How does a small helical protein grip a surface built largely from beta strands? The site we are looking at mixes three kinds of chemistry: hydrophobic side chains, several of them phenylalanines; a cluster of acidic residues; and backbone groups available for hydrogen bonding. A binder has to cover the greasy parts while compensating the polar ones for the water it displaces.

Our target is a peptidase C39 domain-containing protein from Spirochaetales, possibly just one domain of it: MSRIKQVLQHDESDCGPACISIILQYYGKTIPLRKIRAVAGTDKIGTSGFGISKACETFGLDCEGFMAPQKEKISEIIFPAIFHIKTEIEHYVVVYKIKKNKVYISDPAIGLIKEDLKSFLEKWSGVFFFSF

We start from this 65-residue minibinder: SRKEKLIEILRRAKKIAKEFGIEGGFYEDIKSYFLALFEALKSKEGAKAKLEELKEIYKEFEELQ

Co-folded model of the target and the binder:
């Protein structure tokens, strides 16, 4: 049974806090989004990478940020993890599984989706955050 | 499981880092994370025993690979 839950953002600036909420819930913790936003330092533009790791650690999860030099090795990453993607806007999503060239995503803007691996790699900045 | 063992390994490494005030950063992979911890810990006073502990943790990581 998947422990990954849908957490929808209220607006575009909340994708980071929503991803943090998804990870916290995966580890059995329910923290109000407003408290996560405050600790992460989320503003009108969004959440920095330091804000993501700070918020995770404040609520009891160790967290480290990574910049993958070879995006093709994404399947070696331990899931779930928070991924930074770039399209028309910068955005954060949680990836929780990769199977048969499909990436399984909890996206705060959309909900639970599946995306073709090649398409996802084109959007992925190479940055991810692993909480443990 | 392999995932659970790796998480435990990472938690032990992170505990050492916190004990010596070593700040996190962005790393290329878990191996690079360990290498950065080794370098940071070498410069810390009183870290000799923890350096040896970190070496054993890293060996466990390598054996898991």
């Amino acid at each position: 049974m998947s422990r990954i839950k849908q957490v929808l953002q209220h607006d575009e600036s909340d994708c980071g806090p929503a991803c943090i909420s998804i990870i916290l819930q995966y580890y059995g913790k329910t923290i109000p989004l407003r408290k996560i936003r405050a600790v992460a330092g989320t503003d009108k533009i969004g959440t920095s990478g330091f804000g993501i790791s700070k918020a995770c650690e404040t609520f009891g999860l160790d967290c480290e940020g990574f910049m993958a030099p070879q995006k093709e090795k994404i399947s070696e990453i331990i899931f779930p993890a928070i991924f930074h993607i770039k399209t028309e806007i910068e955005h954060y999503v949680v990836v929780y599984k990769i199977k048969k060239n499909k990436v399984y995503i909890s996206d705060p803007a959309i909900g639970l989706i599946k995306e073709d691996l090649k398409s996802f790699l084109e959007k992925w900045s190479g940055v991810f955050f692993f909480s443990f | 499981s392999r995932k659970e063992k790796l998480i435990e390994i990472l938690r032990r490494a992170k505990k050492i880092a916190k004990e010596f005030g070593i700040e996190g950063g962005f790393y290329e992979d878990i191996k690079s994370y360990f290498l950065a911890l080794f370098e940071a810990l070498k410069s810390k006073e009183g870290a000799k025993a923890k350096l040896e502990e970190l070496k054993e943790i890293y060996k466990e990581f390598e054996e898991l690979q």

Every structure and effect on binding here is computed, so treat each as a plausible guess rather than a measurement.

The binder meets the target with its first helix, the following loop and its second helix. Each trial makes two replacements in the parent sequence, meaning the best design so far, and only an improvement is carried forward.

## Trial 1: Ile7Leu and Ile30Gln

The binder's Ile7, in the first helix, rests on target Phe130 and Phe132, and its Ile30, in the second, on target Phe66. With Ile7Leu and Ile30Gln present, the binder's hold is predicted to loosen greatly. No reliable bound arrangement emerges. A polar amide may suit the aromatic surface poorly, but the reshaping at position 7 could matter too.

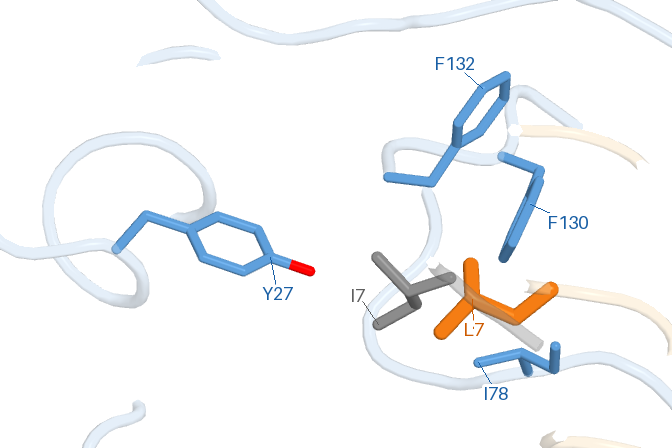
Ile7Leu near target Ile78, Phe130 and Phe132, with the old side chain gray, the new one orange and target residues blue. Each close-up shows one of several predicted models, with close polar atoms joined by dashes; the description keeps to bonds found in a majority of the models.

## Trial 2: Glu28Lys and Ile30Val

The binder's loop residue Glu28 lies against target Pro69, and its Ile30 against target Phe66. After Glu28Lys and Ile30Val, the binder is expected to bind far more loosely. Its placement is too uncertain to read contacts from, so we cannot separate the charge reversal from the loss of hydrophobic bulk.

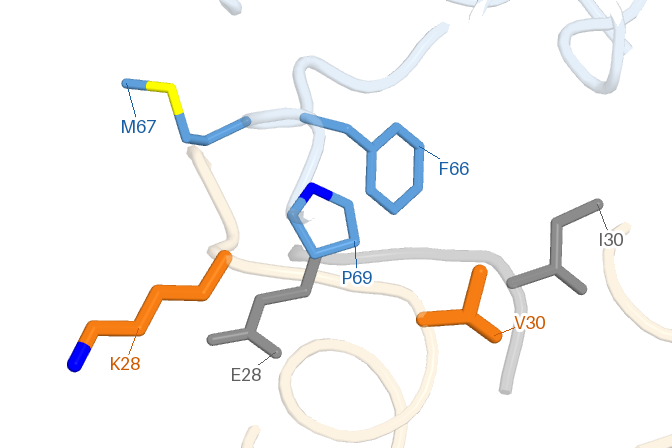
Glu28Lys and Ile30Val with target Phe66, Met67 and Pro69.

## Trial 3: Leu10Val and Asp29Tyr

Leu10, in the binder's first helix, sits on target Phe130 and Phe132, while Asp29 in its loop only grazes target Phe66. The Leu10Val, Asp29Tyr variant is predicted to lose much of its affinity. It finds no convincing position on the target. Perhaps valine fills the space less well, or the loop cannot accommodate tyrosine.

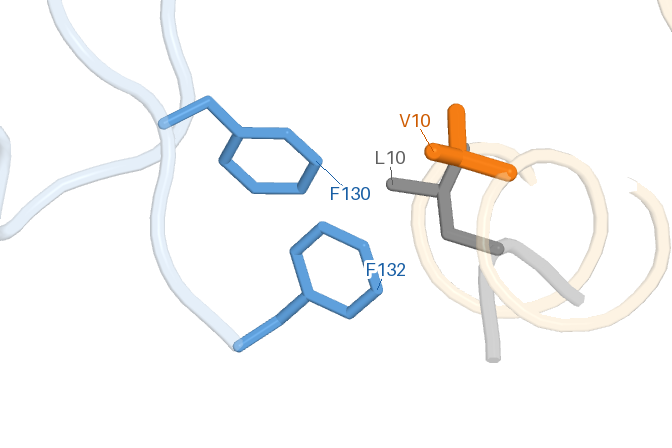
Leu10Val beside target Phe130 and Phe132.

## Trial 4: Leu10Val and Tyr27Met

Now Leu10Val, over the same two rings, comes with Tyr27Met. The binder's Tyr27, in the loop, leans on target Phe66 and makes backbone hydrogen bonds to target Gly65 and Met67. Provided both replacements are present, we expect the hold to loosen.

Val10 still reaches both rings, but Met27 keeps only the bond to target Met67, and binder Tyr33 loses its hydrogen bond to target Glu64. These losses may outweigh a new salt bridge from binder Arg11 to target Asp62.

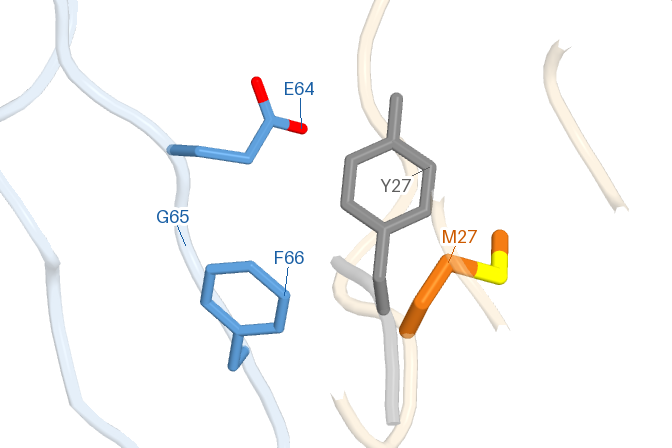
Tyr27Met with target Glu64, Gly65 and Phe66.

## Trial 5: Phe26Met and Glu63Lys

The binder's loop residue Phe26 covers target Gly65 and Phe129; its Glu63, in the third helix, has no lasting contact. After Phe26Met and Glu63Lys, the binder is predicted to bind more tightly, and both enter the parent sequence.

Met26 keeps the old contacts and adds target Phe66 and Val127. A flexible, unbranched chain may follow this surface better than a rigid ring. Lys63 finds no steady partner, although its charge could contribute indirectly.

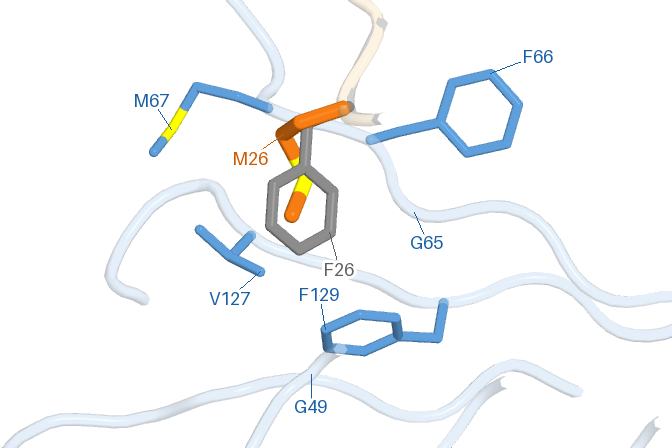
Phe26Met among target Gly65, Phe66, Val127 and Phe129.

## Trial 6: Leu6Tyr and Leu10Ile

Along the binder's first helix, Leu6 touches target Ile78, and Leu10 spans target Phe130 and Phe132. The Leu6Tyr, Leu10Ile variant suffers a large loss of predicted affinity. Tyr6 still meets Ile78, but Ile10 reaches only Phe132, a ring that binder Lys14 now leaves. Extra bulk at position 6, or branching close to the backbone at 10, may unsettle the helix.

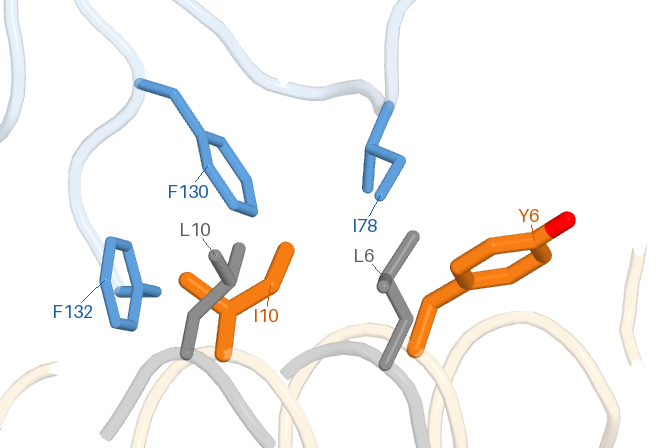
Leu6Tyr and Leu10Ile with target Ile78, Phe130 and Phe132.

## Trial 7: Leu10Ile and Arg11Ile

The binder's Leu10 and its neighbor Arg11 share target Phe132, with the leucine also on target Phe130. Given Leu10Ile and Arg11Ile, the modelled hold loosens sharply. There is no trustworthy complex to inspect. One possibility is that two adjacent beta-branched residues fit poorly against these rings.

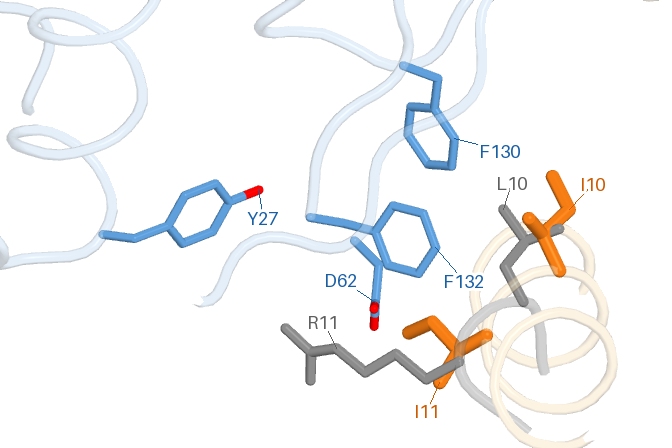
Leu10Ile and Arg11Ile near target Asp62, Phe130 and Phe132.

## Trial 8: Lys5Arg and Gly24Ser

Lys5, in the binder's first helix, has no steady partner, and Gly24 in its loop just brushes target Glu64. After Lys5Arg and Gly24Ser, the computed binding is tighter, and we carry both forward.

Ser24 hydrogen-bonds to target Glu57 and the backbone of target Cys63. Next door, binder Gly25 gains a backbone bond to target Gly65, although binder Lys3 and Glu28 each lose a contact. Arg5 stays out of the interface, so closer pairing of loop and strand is a plausible, unproven explanation.

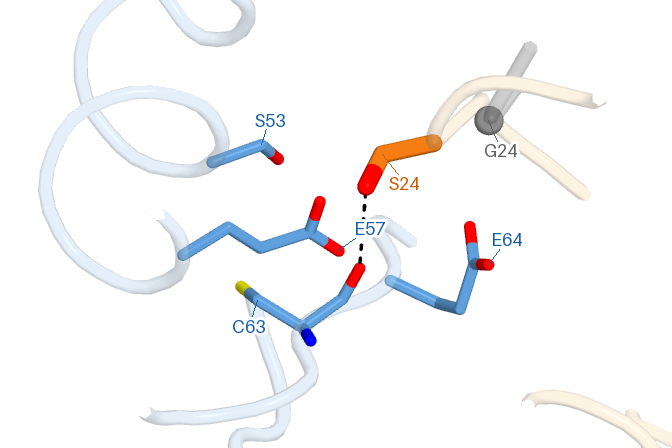
Gly24Ser with target Ser53, Glu57, Cys63 and Glu64.

## Trial 9: Lys14Met and Ser24Lys

Lys14, in the binder's first helix, forms salt bridges with target Glu57 and Glu64 and lies along target Asp62 and Phe132. Binder Ser24 bonds to target Glu57 and Cys63. The Lys14Met, Ser24Lys variant is expected to lose affinity heavily.

Lys24 takes over both salt bridges and Met14 still packs, yet binder Gly25 loses its bond to target Gly65. Supplying the charge from the loop apparently does not replace the original geometry.

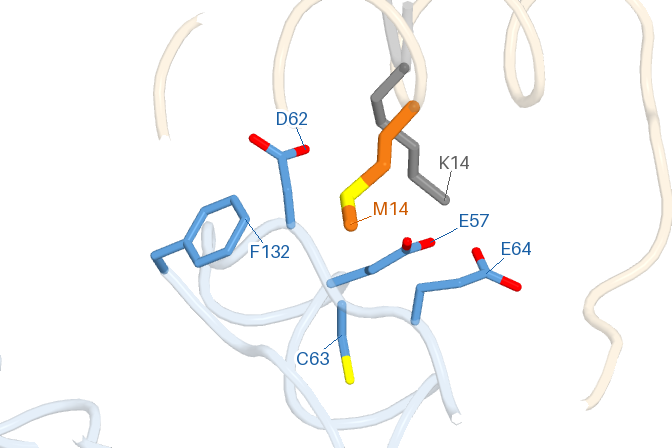
Lys14Met among target Glu57, Asp62, Glu64 and Phe132.

## Trial 10: Met26Phe and Glu28Ile

The binder's Met26 contacts target Gly65, Phe66, Val127 and Phe129, while its Glu28 now only skims target residues 66 to 69. With Met26Phe and Glu28Ile in place, the hold is predicted to loosen. Ile28 remains just as peripheral, and Phe26 trades target Val127 for target Gly49. That supports a preference for methionine without isolating it.

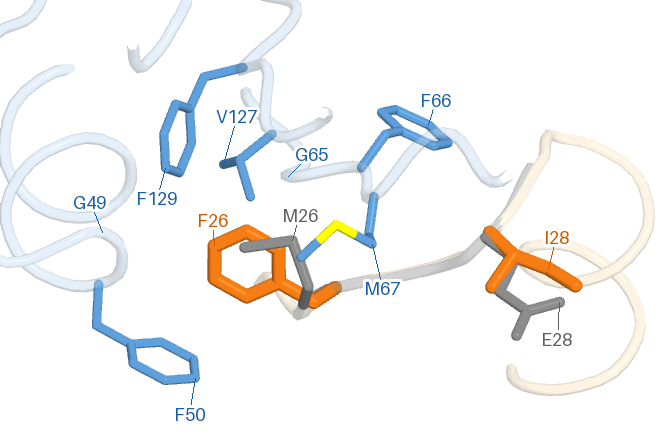
Met26Phe and Glu28Ile with target Gly49, Phe66, Val127 and Phe129.

## Trial 11: Ile7Val and Tyr27Asp

The binder's Ile7 now rests on target Ile78 and Phe130, and its Tyr27 pairs with the target strand while covering Phe66 there. After Ile7Val and Tyr27Asp, the binder is expected to bind much more weakly. No dependable binding mode appears. A carboxylate between an aromatic ring and target Glu64 could be costly, as could trimming position 7.

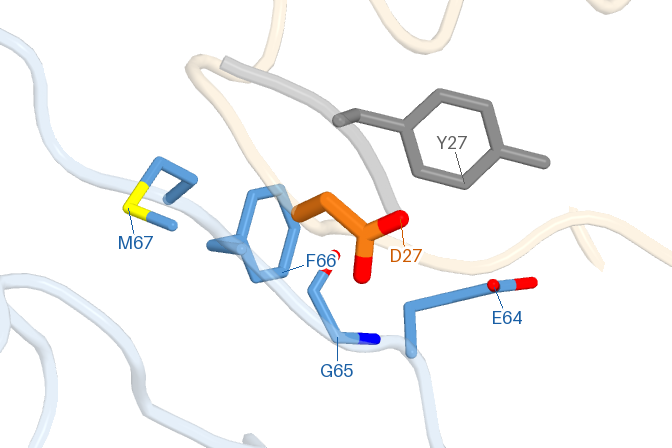
Tyr27Asp, laid onto the earlier design's pose, beside target Glu64, Gly65, Phe66 and Met67.

## Trial 12: Met26Phe and Ile30Pro

The binder's Met26 and Ile30 both touch target Phe66, with the methionine extending to target Phe129. The Met26Phe, Ile30Pro variant loses a great deal of computed affinity. Phe26 gives up Phe129 and picks up target Met67, while Pro30 still meets Phe66. Those shifts hardly explain so large a drop; proline may also strain the second helix.

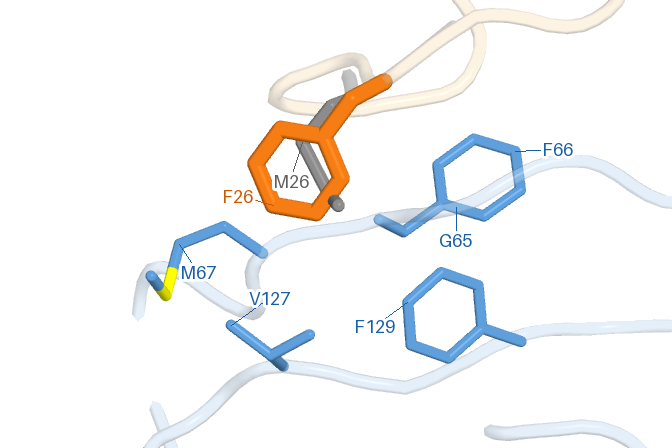
Met26Phe with target Gly65, Phe66, Met67, Val127 and Phe129.

## Trial 13: Glu23Pro and Ser24Gly

In the binder's loop, Glu23 makes glancing contact with target Phe50, and Ser24 bonds to target Glu57 and Cys63. Provided Glu23Pro and Ser24Gly come together, the predicted hold stays about the same, so we keep the parent sequence.

Pro23 has no steady contact and the serine's bonds vanish, but binder Gly25 stays paired, and binder Lys3 gains hydrogen bonds to target Tyr26 and the backbone of Phe79. Proline may compensate by stiffening the loop, or the serine's own bonds may matter little.

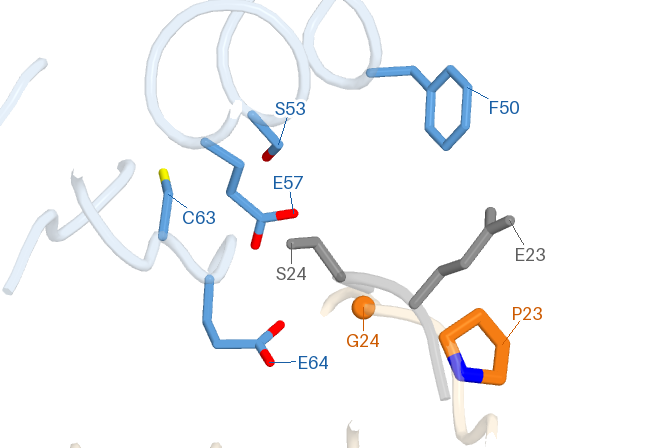
Glu23Pro and Ser24Gly near target Phe50, Glu57, Cys63 and Glu64.

## Trial 14: Gly25His and Tyr27Leu

The backbone of binder Gly25 bonds to target Glu64 and Gly65, and binder Tyr27 covers target Phe66. After Gly25His and Tyr27Leu, the modelled binding is far looser. His25 loses those bonds and scarcely reaches Gly65; Leu27 keeps its backbone pairing but leaves Phe66. Position 25 may lack room for a side chain, and leucine may be a poor substitute for the ring.

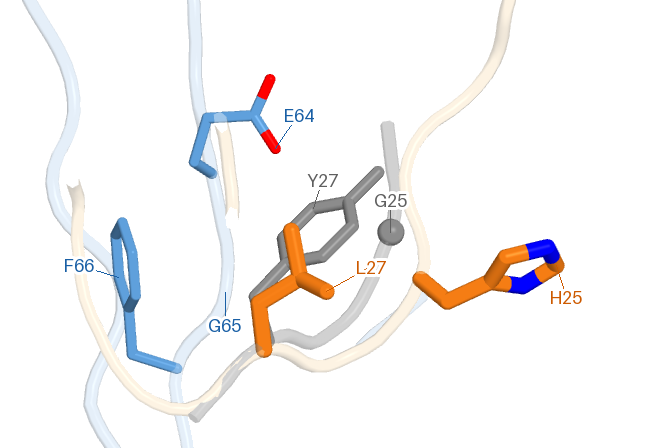
Gly25His and Tyr27Leu along target Glu64, Gly65 and Phe66.

## Trial 15: Lys14Ser and Ser24Glu

The binder's Lys14 and Ser24 both engage target Glu57, and the lysine also bridges to target Glu64. The Lys14Ser, Ser24Glu variant is predicted to lose affinity steeply.

Ser14 hydrogen-bonds to target Asp62, but the lysine's salt bridges are gone, Glu24 sits near target Glu57, and binder Gly25 comes unpaired. Charge repulsion probably contributes, even though binder Lys18 now reaches Glu57.

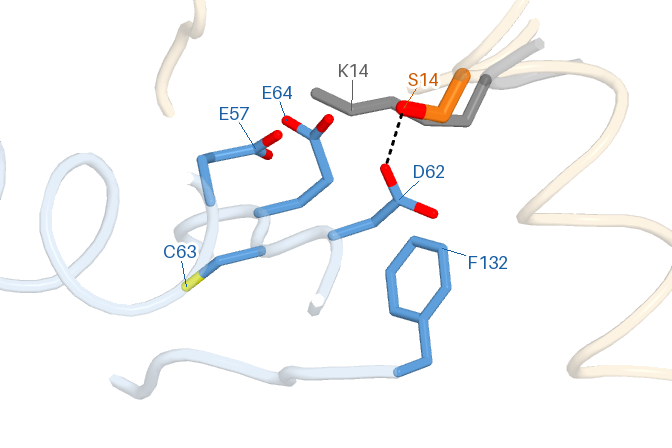
Lys14Ser with target Glu57, Asp62, Glu64 and Phe132.

## Trial 16: Lys14Arg and Ser24Thr

At the same two binder positions, facing the target's acidic cluster, we next have Lys14Arg and Ser24Thr. With both present, the hold is expected to loosen greatly.

Arg14 keeps both salt bridges but no longer packs against target Glu64 or Phe132. Thr24 touches Glu64 without the serine's hydrogen bonds. Charge and hydroxyl are both preserved, which suggests that shape matters here too.

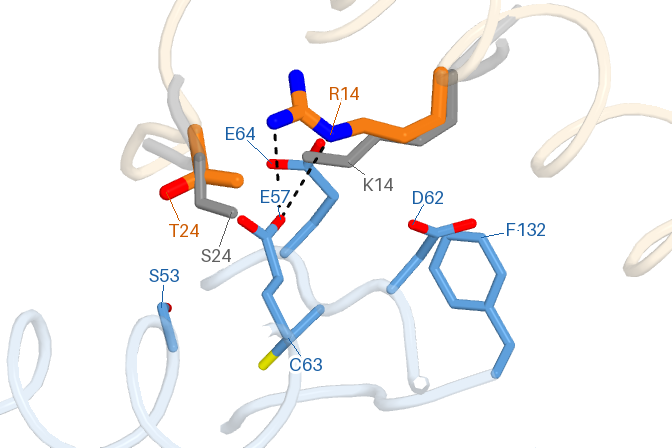
Lys14Arg and Ser24Thr among target Glu57, Asp62, Glu64 and Phe132.

## Trial 17: Ile9Leu and Phe38Ile

Neither Ile9, in the binder's first helix, nor Phe38, in its second, touches the target consistently. After Ile9Leu and Phe38Ile, the binder is predicted to bind more tightly, and this becomes the parent sequence. The new residues also stay outside the interface, and binder Met26 even loses target Val127. The contacts do not explain the gain; altered packing within the binder is one guess.

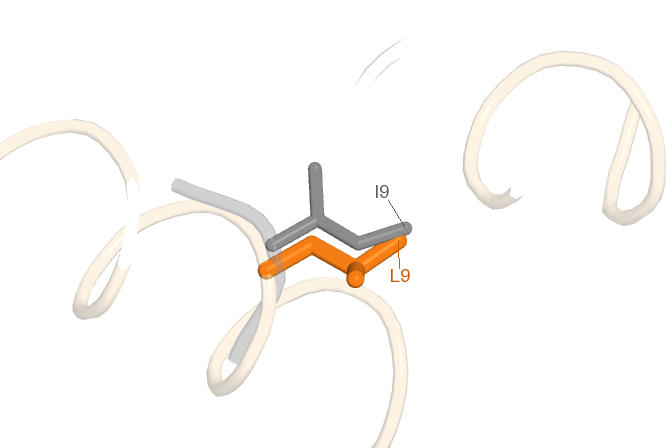
Ile9Leu, with no target residue near enough to be drawn.

## Trial 18: Met26Leu and Asp29Leu

The binder's Met26 now lies across target Gly65, Phe66, Met67 and Phe129, while its Asp29 only brushes Phe66. The Met26Leu, Asp29Leu variant loses much of its modelled affinity. Leu26 retains just Gly65 and Phe66, and Leu29 finds target Pro69. Leucine's shorter reach may be responsible, or the aspartate may have helped shape the loop.

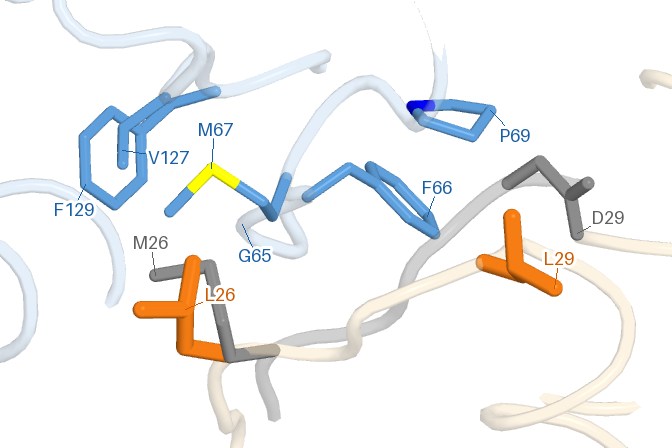
Met26Leu and Asp29Leu with target Gly65, Phe66, Pro69 and Phe129.

## Trial 19: Met26Tyr and Asp29Met

Again we start with binder Met26 spread over the target's strands and binder Asp29 at the fringe. Provided Met26Tyr and Asp29Met are present, the predicted hold loosens drastically, and the parent sequence stands.

Tyr26 keeps the methionine's contacts except target Met67, while Met29 gains target Ala68, Pro69 and Phe128. That added contact seemingly cannot offset a rigid ring at 26, the loss of aspartate at 29, or both.

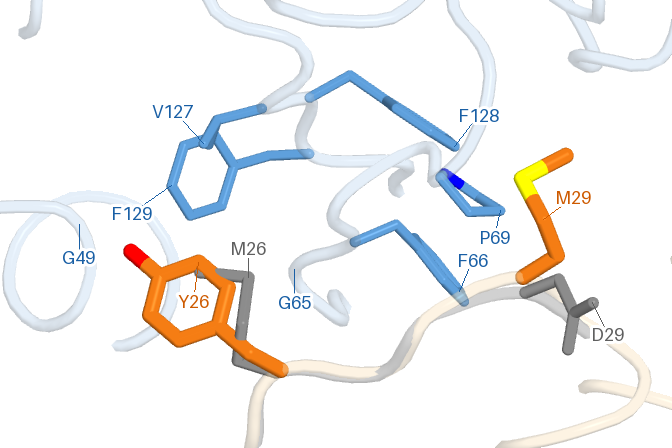
Met26Tyr and Asp29Met near target Phe66, Pro69, Phe128 and Phe129.

## What the predictions favor

The best design comes from trial 17 and is predicted to bind far better than the start. It carries Phe26Met with Glu63Lys, Lys5Arg with Gly24Ser, and Ile9Leu with Phe38Ile.

Here is its sequence: SRKERLIELLRRAKKIAKEFGIESGMYEDIKSYFLALIEALKSKEGAKAKLEELKEIYKEFEKLQ

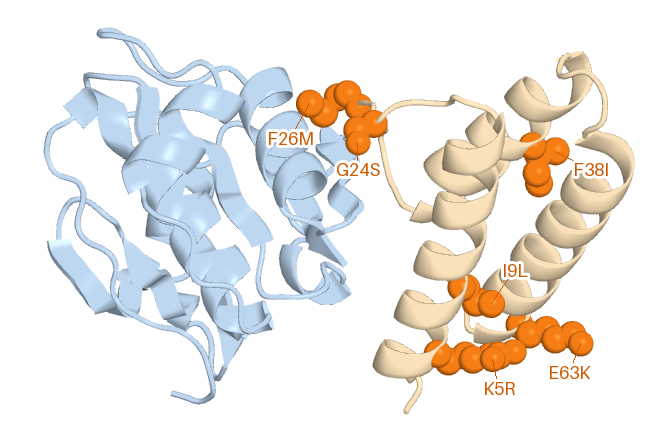
The final complex, with the target pale blue, the binder pale orange and side chains that differ from the start as orange spheres.

Because replacements come in pairs, our lessons about single positions are inferences. On the binder's helices, the predictions favor closely fitted aliphatic side chains: Leu6 and Ile7 on target Ile78, Leu10 across target Phe130 and Phe132, and Ile30 on target Phe66. For the acidic cluster, they favor binder Lys14, which pairs with target Glu57 and Glu64 while lying against Phe132. The binder's Lys18 and Tyr33, never varied, add polar contacts to target Asp62 and Glu64 respectively.

In the binder's loop, they favor a backbone paired with target Gly65 and Met67, with glycine at 25, flexible methionine at 26 and tyrosine at 27 against target Phe66. Position 24 is best kept small: serine, or glycine when proline precedes it. Positions outside the interface deserve attention too.

What to avoid, on this computed evidence, is beta branching at binder position 10, giving up the lysine at 14, acidic residues at 24 or 27, rings or leucine at 26, large hydrophobic residues at 29, and a polar or smaller residue at 30.